Improving a minibinder against a flavodoxin-like protein

The target is a flavodoxin-like domain-containing protein from Bacillota.

Target sequence: MKNLVVYYSKSGNTETVAKEIAKAINGDIKKIELEKEIGLMSAAFSAFFGLKVKIKSMNFNLQDYDNIFIGTPVWAGKTSTPINTFLSKANLAGKNVYIFATQGDNKTPSLVYESVKTRVEAKGGKVIDNFFIQTDIKSPITIEQASTPVAEWINKNNLG

Starting binder sequence: QLFEEDKEKLIEEIKKIGLKQMDKLEENIDEEDIEENKELFEKLLEKLKNSDYEVYKKAKEKFEEFLELMENSIIQ

This is the structural model for those sequences.
């Protein structure tokens, strides 16, 4: 089984979690980057309405991977919009998809899970499980703080 | 009637804010996605326009919550 972690991160919290996941699954990692920075209000608005924003060029060919981990911060209760753009361009046929999110809230981000699942299924993928970690943009998550909950999630799914 | 008037006011407020944000976002959207993003926004407005009271009430609460989150994010 070959594993890939694909993520977008604005504050670094999602990036730290993504790197710990990639380490735990011995997987490759791909960062989604915005073509151009967007303001906080525009980011929140775009996320609320489920829009797509321009991302930097990247390889959308996933044929070598069986498991795809998709990571997003939560913006205004929604998926971050670079993820929407990535999913609109990907082919996920035959892929097992795992969703992970970072957010300030301690409640399950069900709208994020639902939105990503809808987009994944539209591209032929199957969502296997979801995961989130509560984070704080003022006090970024450390590797130590991320490693235990990540390891527990990976072991739950028999991926380690 | 008051429900329809409140709904029209909410739609107009969402439209005003949305047009401003879509203009700001235009340079951040691929040309191929511009029409789709506009359609998503218009579809939400149309759904609200045709909504009953319970759907409208939920939408109003979500929009007000969204505005509050935007204000708090800017302040923080």
């Amino acid at each position: 089984m070959k594993n890939l972690v694909v993520y977008y991160s604005k504050s670094g919290n999602t990036e730290t979690v993504a790197k710990e996941i990639a380490k735990a699954i011995n997987g490759d990692i791909k960062k989604i980057e915005l073509e151009k920075e967007i303001g906080l209000m525009s980011a929140a608005f775009s996320a609320f309405f489920g829009l797509k924003v321009k991302i930097k060029s990247m390889n959308f060919n996933l044929q070598d991977y069986d498991n795809i981990f998709i990571g997003t911060p939560v913006w205004a209760g929604k998926t971050s919009t670079p993820i929407n753009t990535f999913l609109s361009k990907a082919n996920l046929a035959g892929k097992n998809v795992y969703i992970f999110a970072t957010q300030g809230d301690n409640k399950t981000p069900s709208l994020v899970y639902e939105s990503v699942k809808t987009r994944v299924e539209a591209k032929g993928g199957k969502v296997i499980d979801n995961f989130f970690i509560q984070t704080d943009i003022k006090s970024p998550i450390t590797i130590e703080q991320a490693s235990t909950p990540v390891a527990e999630w990976i072991n739950k799914n028999n991926l380690g | 009637q008051l429900f329809e008037e409140d709904k029209e006011k909410l739609i107009e407020e969402i439209k005003k804010i949305g047009l401003k944000q879509m203009d700001k976002l235009e340079e951040n959207i691929d040309e191929e996605d511009i029409e789709e993003n506009k359609e998503l926004f218009e579809k939400l407005l149309e759904k609200l326009k045709n909504s009953d009271y319970e759907v409208y009430k939920k939408a109003k609460e979500k929009f007000e919550e969204f505005l509050e989150l935007m204000e708090n994010s800017i302040i923080q």

All structures and binding outcomes here are computed predictions, not laboratory measurements.

Candidate 1. With N28L, the starting design, our first template, is predicted to remain the better binder. Asn28, in the binder's first helix, hydrogen-bonds to the backbone of target Lys36 and Glu37 and rests against Ile38, whereas the mutant cannot be placed reliably. A leucine side chain cannot form hydrogen bonds, which may explain the loss.

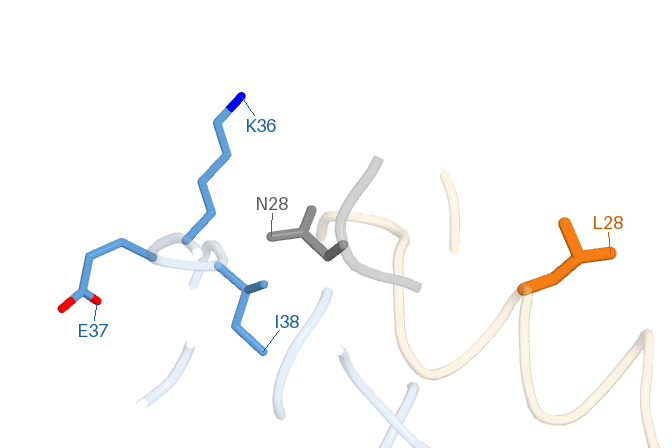
N28L overlaid on the template's pose, with the old side chain gray, the new one orange and target Lys36, Glu37 and Ile38 blue. In every panel, a dashed line is a polar contact in that particular model; some don't hold up in repeat predictions, and the text doesn't count them.

Candidate 2. L40V+L44H gives a predicted affinity gain and becomes the template. Both positions, in the second helix, keep their partners: Val40 meets target Leu51, and His44 meets target Phe49. Elsewhere, binder Leu25 reaches target Ser46 and binder Asp30 forms a salt bridge with target Lys54, while binder Asn28 loses its hydrogen bond to target Lys36. The histidine ring may suit its aromatic neighbor, but neither mutation can be credited alone.

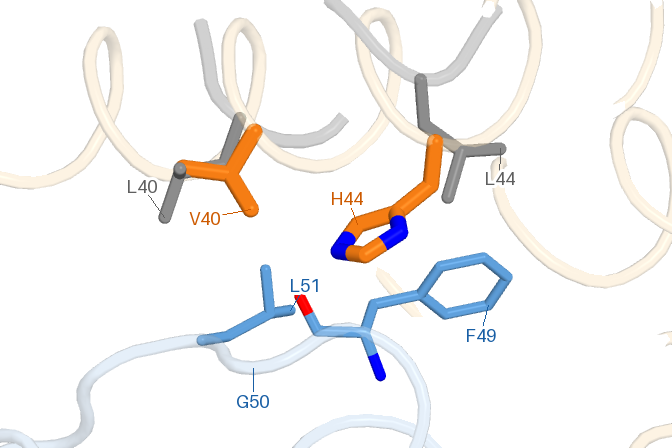
L40V+L44H beside target Phe49, Gly50 and Leu51.

Candidate 3. After I29K+K62R, the binder is expected to hold the target far more loosely than the template does. In the template, loop residue Ile29 only grazes target Lys52 and Lys54, and Lys62, in the third helix, grazes target Phe48. The mutant has no dependable binding mode. Repulsion between the new lysine and the target's lysines is plausible, though the bulkier arginine could also contribute.

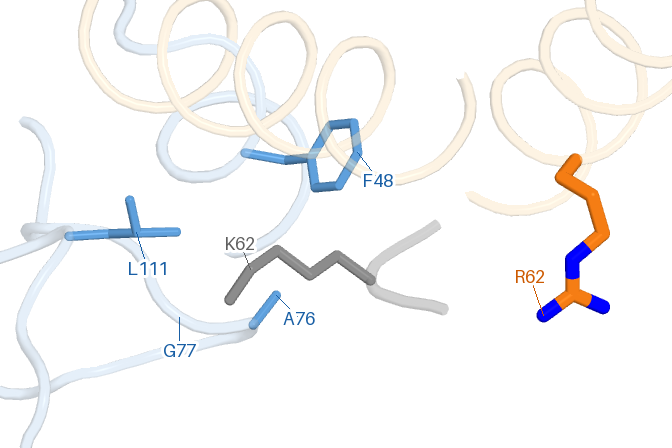
K62R overlaid on the template's pose, near target Phe48, Ala76 and Leu111.

Candidate 4. If I75L goes ahead, the template is predicted to be the better binder by far. Ile75, in the binder's tail, makes no lasting contact at this stage, yet changing its branching leaves the whole binder's placement uncertain. The contacts do not explain this result.

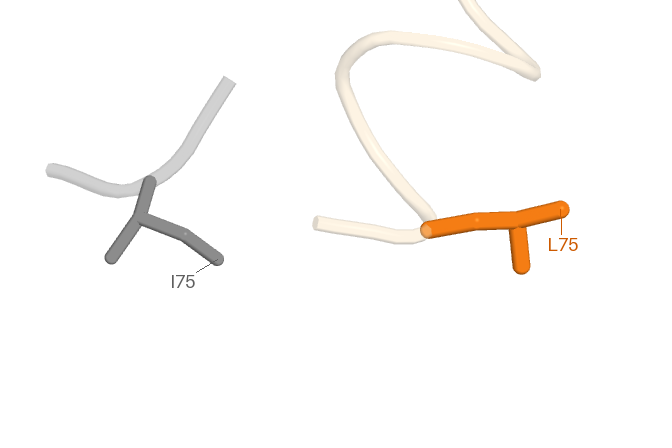
I75L overlaid on the template's pose, with no target residue near enough to draw.

Candidate 5. M22F+F66L brings a large predicted affinity loss. In the template, Met22 in the first helix and Phe66 in the third both lean on target Phe45, and Phe66 also touches target Ala44. No convincing complex emerges for the mutant. Enlarging one side chain while shrinking the other may upset their shared packing, but this pair cannot show which is responsible.

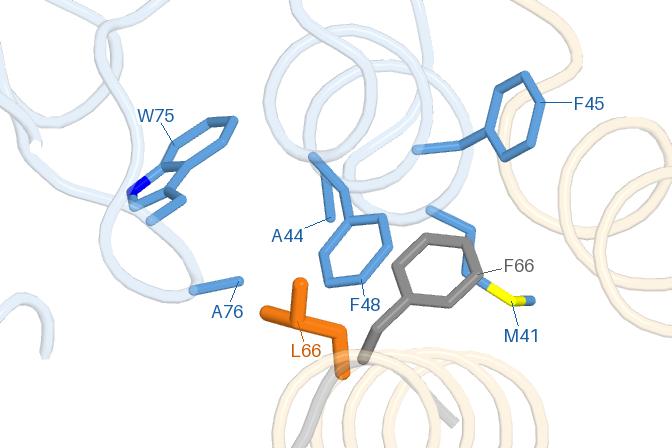
F66L overlaid on the template's pose, among target Met41, Ala44, Phe45 and Phe48.

Candidate 6. After I29T+F66L, the modelled binder holds the target far more tightly, and both mutations enter the template. Thr29, like the isoleucine before it, only brushes target Lys52 and Lys54. Leu66 keeps target Ala44 but trades Phe45 for Phe48. Binder Met70, Ser73 and Ile75 gain contacts with target Phe45, Leu40 and Lys10, respectively, while binder Leu25 and Glu27 let go of target Ser42 and Lys36. The smaller leucine may let the third helix and tail settle closer. Its presence here also casts suspicion on M22F in the previous candidate.

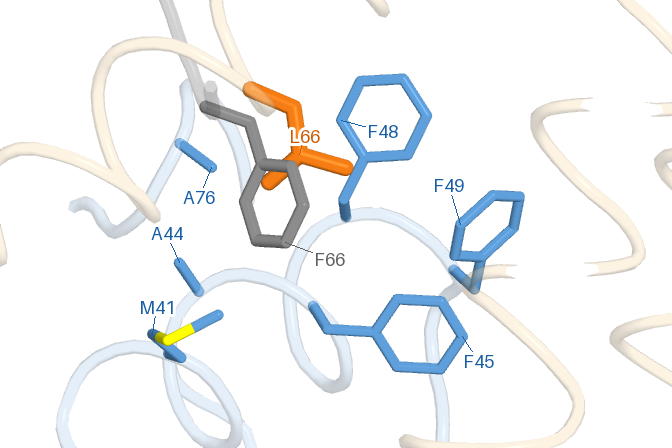
F66L among target Ala44, Phe45, Phe48 and Phe49.

Candidate 7. With S73G, the template is predicted to be outperformed, so the mutation is carried forward. Ser73, in the binder's tail, rests on target Leu40, which glycine hardly reaches. In exchange, binder Leu69 gains target Ala44, and binder Ile74 gains target Ile137. Glycine allows more backbone conformations, which probably helps these nonpolar neighbors find their partners.

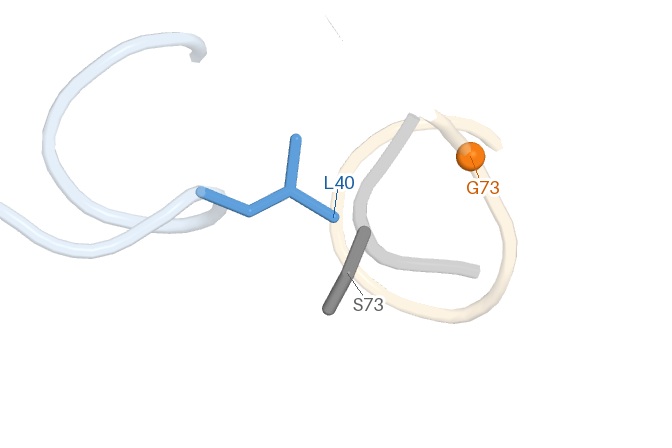
S73G beside target Leu40.

Candidate 8. N37Y+H44V shows a large loss in computed affinity. In the second helix, Tyr37 preserves the asparagine's contact with target Leu51 and its hydrogen bond to the backbone of target Lys52. Val44, however, falls short of target Phe49, and binder Met22 loses target Phe45 and Leu51. New polar contacts with target Lys36 apparently cannot make up for the lost hydrophobic packing.

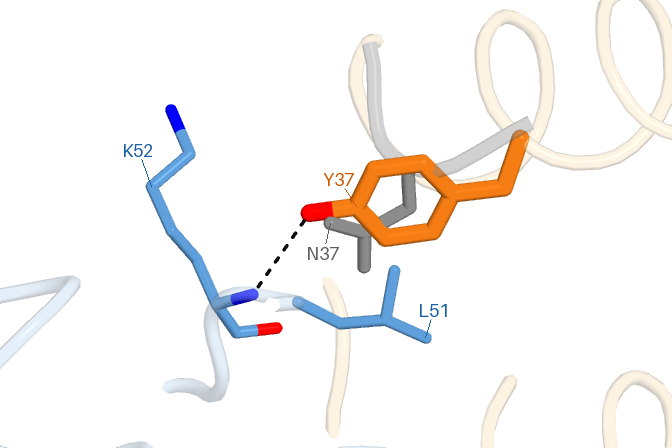
N37Y beside target Leu51 and Lys52.

Candidate 9. After D30E+N37F, the predicted hold is much looser than the template's. Asp30, in the loop after the first helix, forms salt bridges with target Lys54 and Lys89; the longer glutamate keeps Lys89 but shifts from Lys54 to Lys52. Phe37 adds packing against target Phe45 and Phe49 but gives up the hydrogen bond to the Lys52 backbone. Binder Glu36 also loses its salt bridge to that lysine. Extra nonpolar contact seems a poor substitute for this polar network.

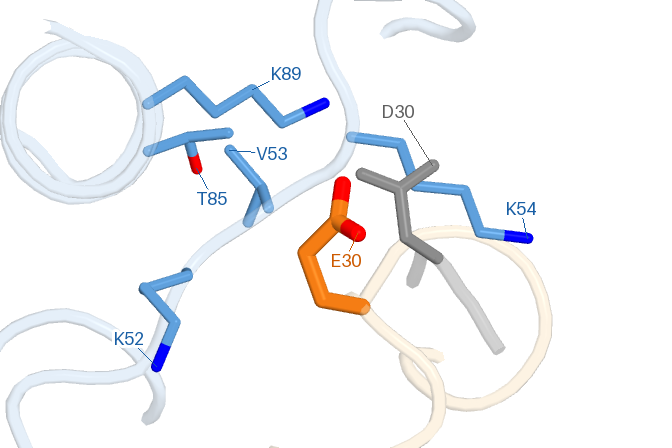
D30E near target Lys52, Lys54 and Lys89.

Candidate 10. If D33E+I75V goes ahead, the template is expected to stay the better binder. Asp33, in the second helix, forms a salt bridge with target Lys52 that glutamate loses despite having the same charge. Binder Asp30 also parts from target Lys89. Val75 retains the isoleucine's contacts with target Lys10, Leu40 and Trp75, so the longer acid is the likelier cause, though it is not tested alone.

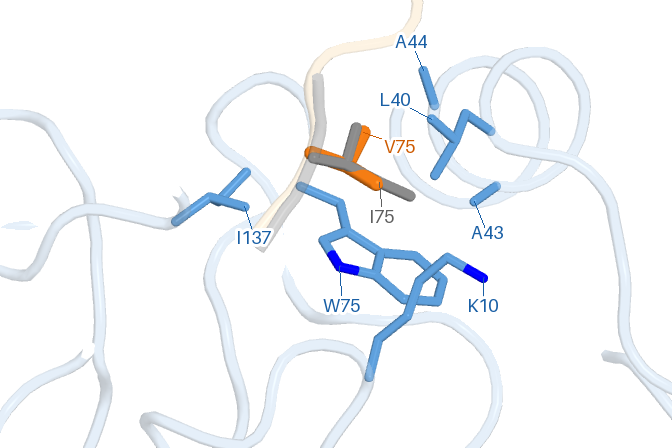
I75V among target Lys10, Leu40, Trp75 and Ile137.

Candidate 11. M22I+D33L produces a steep drop in predicted affinity. Template Met22 lies against target Phe45 and Leu51, and template Asp33 pairs with target Lys52, but the mutant finds no trustworthy fit. Leucine removes the charge needed for that pairing, and branched isoleucine may lack methionine's flexible reach.

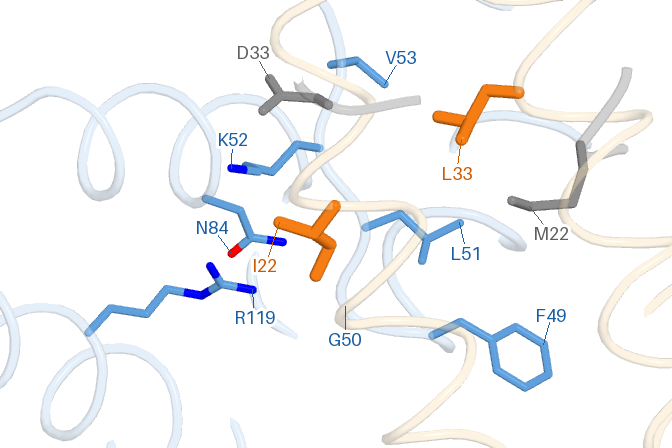
M22I+D33L overlaid on the template's pose, near target Phe49, Leu51, Lys52 and Val53.

Candidate 12. After D30I+G73N, the binder is predicted to grip far more weakly than the template. Its position on the target becomes uncertain. Isoleucine cannot reproduce the salt bridges from binder Asp30 to target Lys54 and Lys89. Gly73 makes little contact itself, but asparagine there may restrict the tail, so either mutation could be costly.

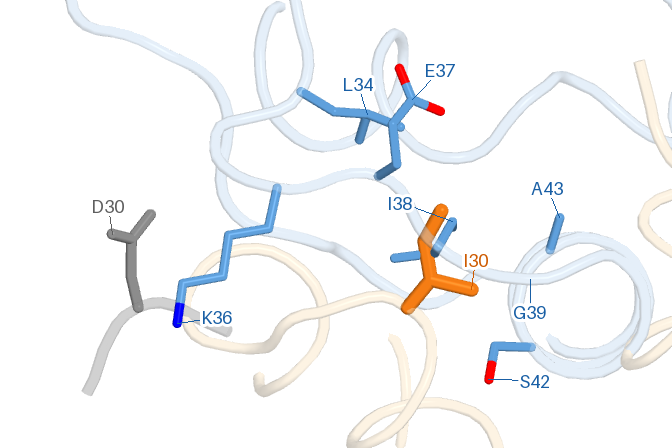
D30I overlaid on the template's pose, with target Lys36, Glu37, Ile38 and Ser42.

Candidate 13. With V40L+L66F, which restores two starting residues, the template is predicted to bind much better than the mutant. Binder Leu40 still meets target Leu51, and Phe66 adds target Phe45 to the leucine's partners, Ala44 and Phe48. Yet binder Met22, Leu69 and Met70 lose target Leu51, Ala44 and Phe45, respectively. A larger side chain, it seems, can add a contact of its own while holding its neighbors away.

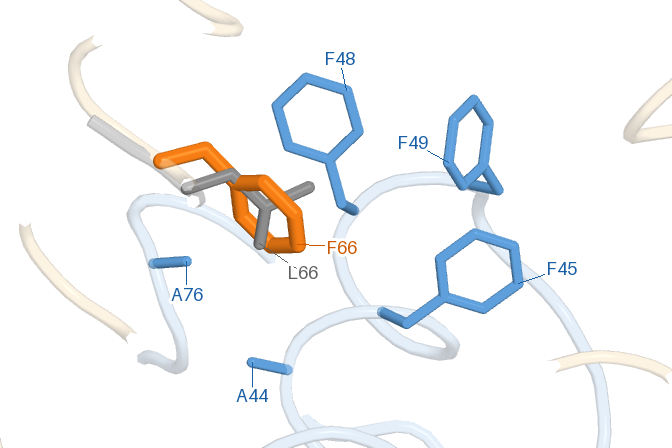
L66F among target Ala44, Phe45, Phe48 and Phe49.

Candidate 14. H44F+I75A leads to a large predicted affinity loss. Phe44 keeps the histidine's contact with target Phe49 and adds Phe48. Ala75, however, no longer reaches target Lys10, Leu40 or Trp75, and binder Leu69 and Ile74 leave target Ala44 and Ile137. The likely reading is that the tail needs a substantial nonpolar anchor, although Phe44 may share the blame.

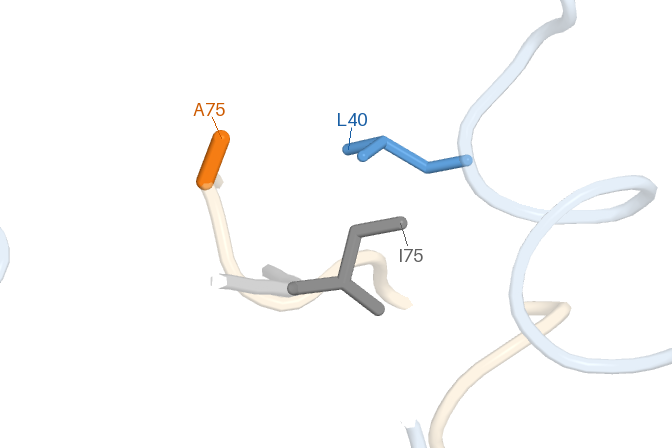
I75A near target Leu40, with the template overlaid on the new pose.

Candidate 15. After T29I+Q76N, the modelled hold is far looser than the template's. Binder position 29 loses only glancing contacts. The terminal Gln76, by contrast, hydrogen-bonds to target Ser11, Asn13 and Thr135 and lies against Gln103 and Ile137, whereas asparagine keeps only Ile137. An amide one carbon shorter probably cannot span this polar site. Binder Asn28 also loses target Ile38, so the neighboring T29I may matter too.

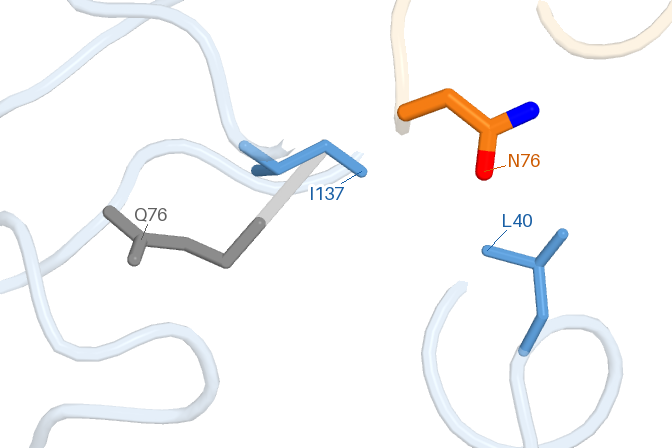
Q76N near target Leu40 and Ile137, with the template overlaid on the new pose.

Candidate 16. If G18A+L69K goes ahead, the template is predicted to remain the better binder. In the first helix, Ala18 settles against target Phe45, which glycine only skims. In the third, Lys69 keeps target Ala76 but loses the leucine's contact with Ala44, and binder Ile74 leaves target Ile137. Placing a charge on this nonpolar patch may cost more than the added methyl group gains.

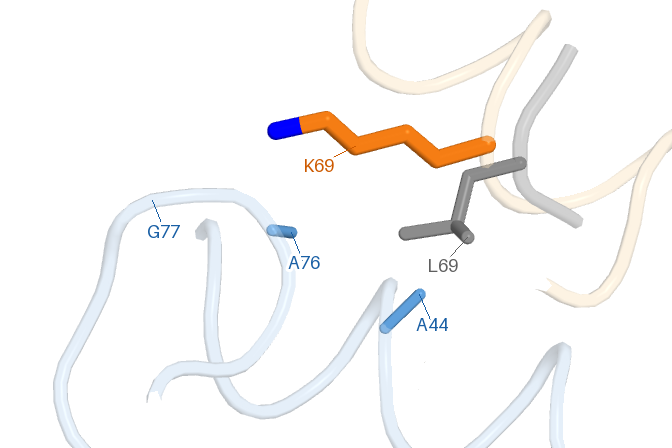
L69K beside target Ala44, Ala76 and Gly77.

The best design overall is candidate 7, which carries I29T+L40V+L44H+F66L+S73G. Its complex is modelled with confidence, and it is predicted to bind far better than the starting design.

Final binder sequence: QLFEEDKEKLIEEIKKIGLKQMDKLEENTDEEDIEENKEVFEKHLEKLKNSDYEVYKKAKEKFEELLELMENGIIQ

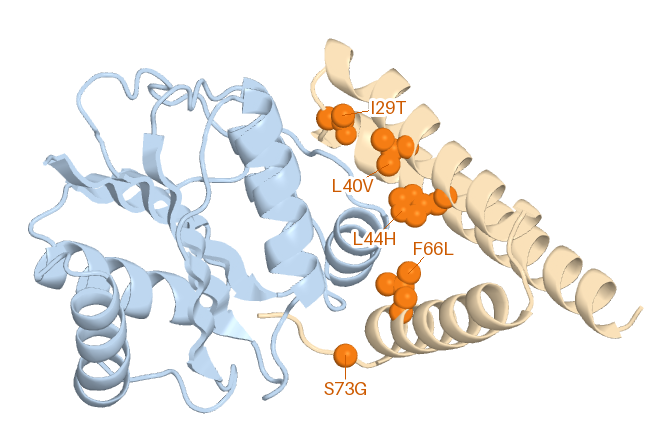
The whole final complex, with the target pale blue, the binder pale orange and side chains that differ from the start as orange spheres.

The predictions favor a binder that covers target Ala44, Phe45, Phe48, Phe49 and Leu51 with mostly medium-sized nonpolar side chains: Met22, Leu25, Val40, Leu66, Leu69 and Met70, joined by the rings of Phe41 and His44. Beside that patch, they favor short acids at binder positions 30 and 33, facing target Lys52, Lys54 and Lys89, and asparagines at 28 and 37 along the target's backbone. In the binder's tail, they favor flexible Gly73, nonpolar Ile74 and Ile75, and the long amide of Gln76.

Most mutations come in pairs, so the warnings are partly inferred. The predictions disfavor phenylalanine at binder positions 22 and 66, aromatic rings at 37, leucine at 28, lysine at 29 or 69, longer or uncharged replacements for the aspartates at 30 and 33, and a reshaped or shortened side chain at 75 or 76.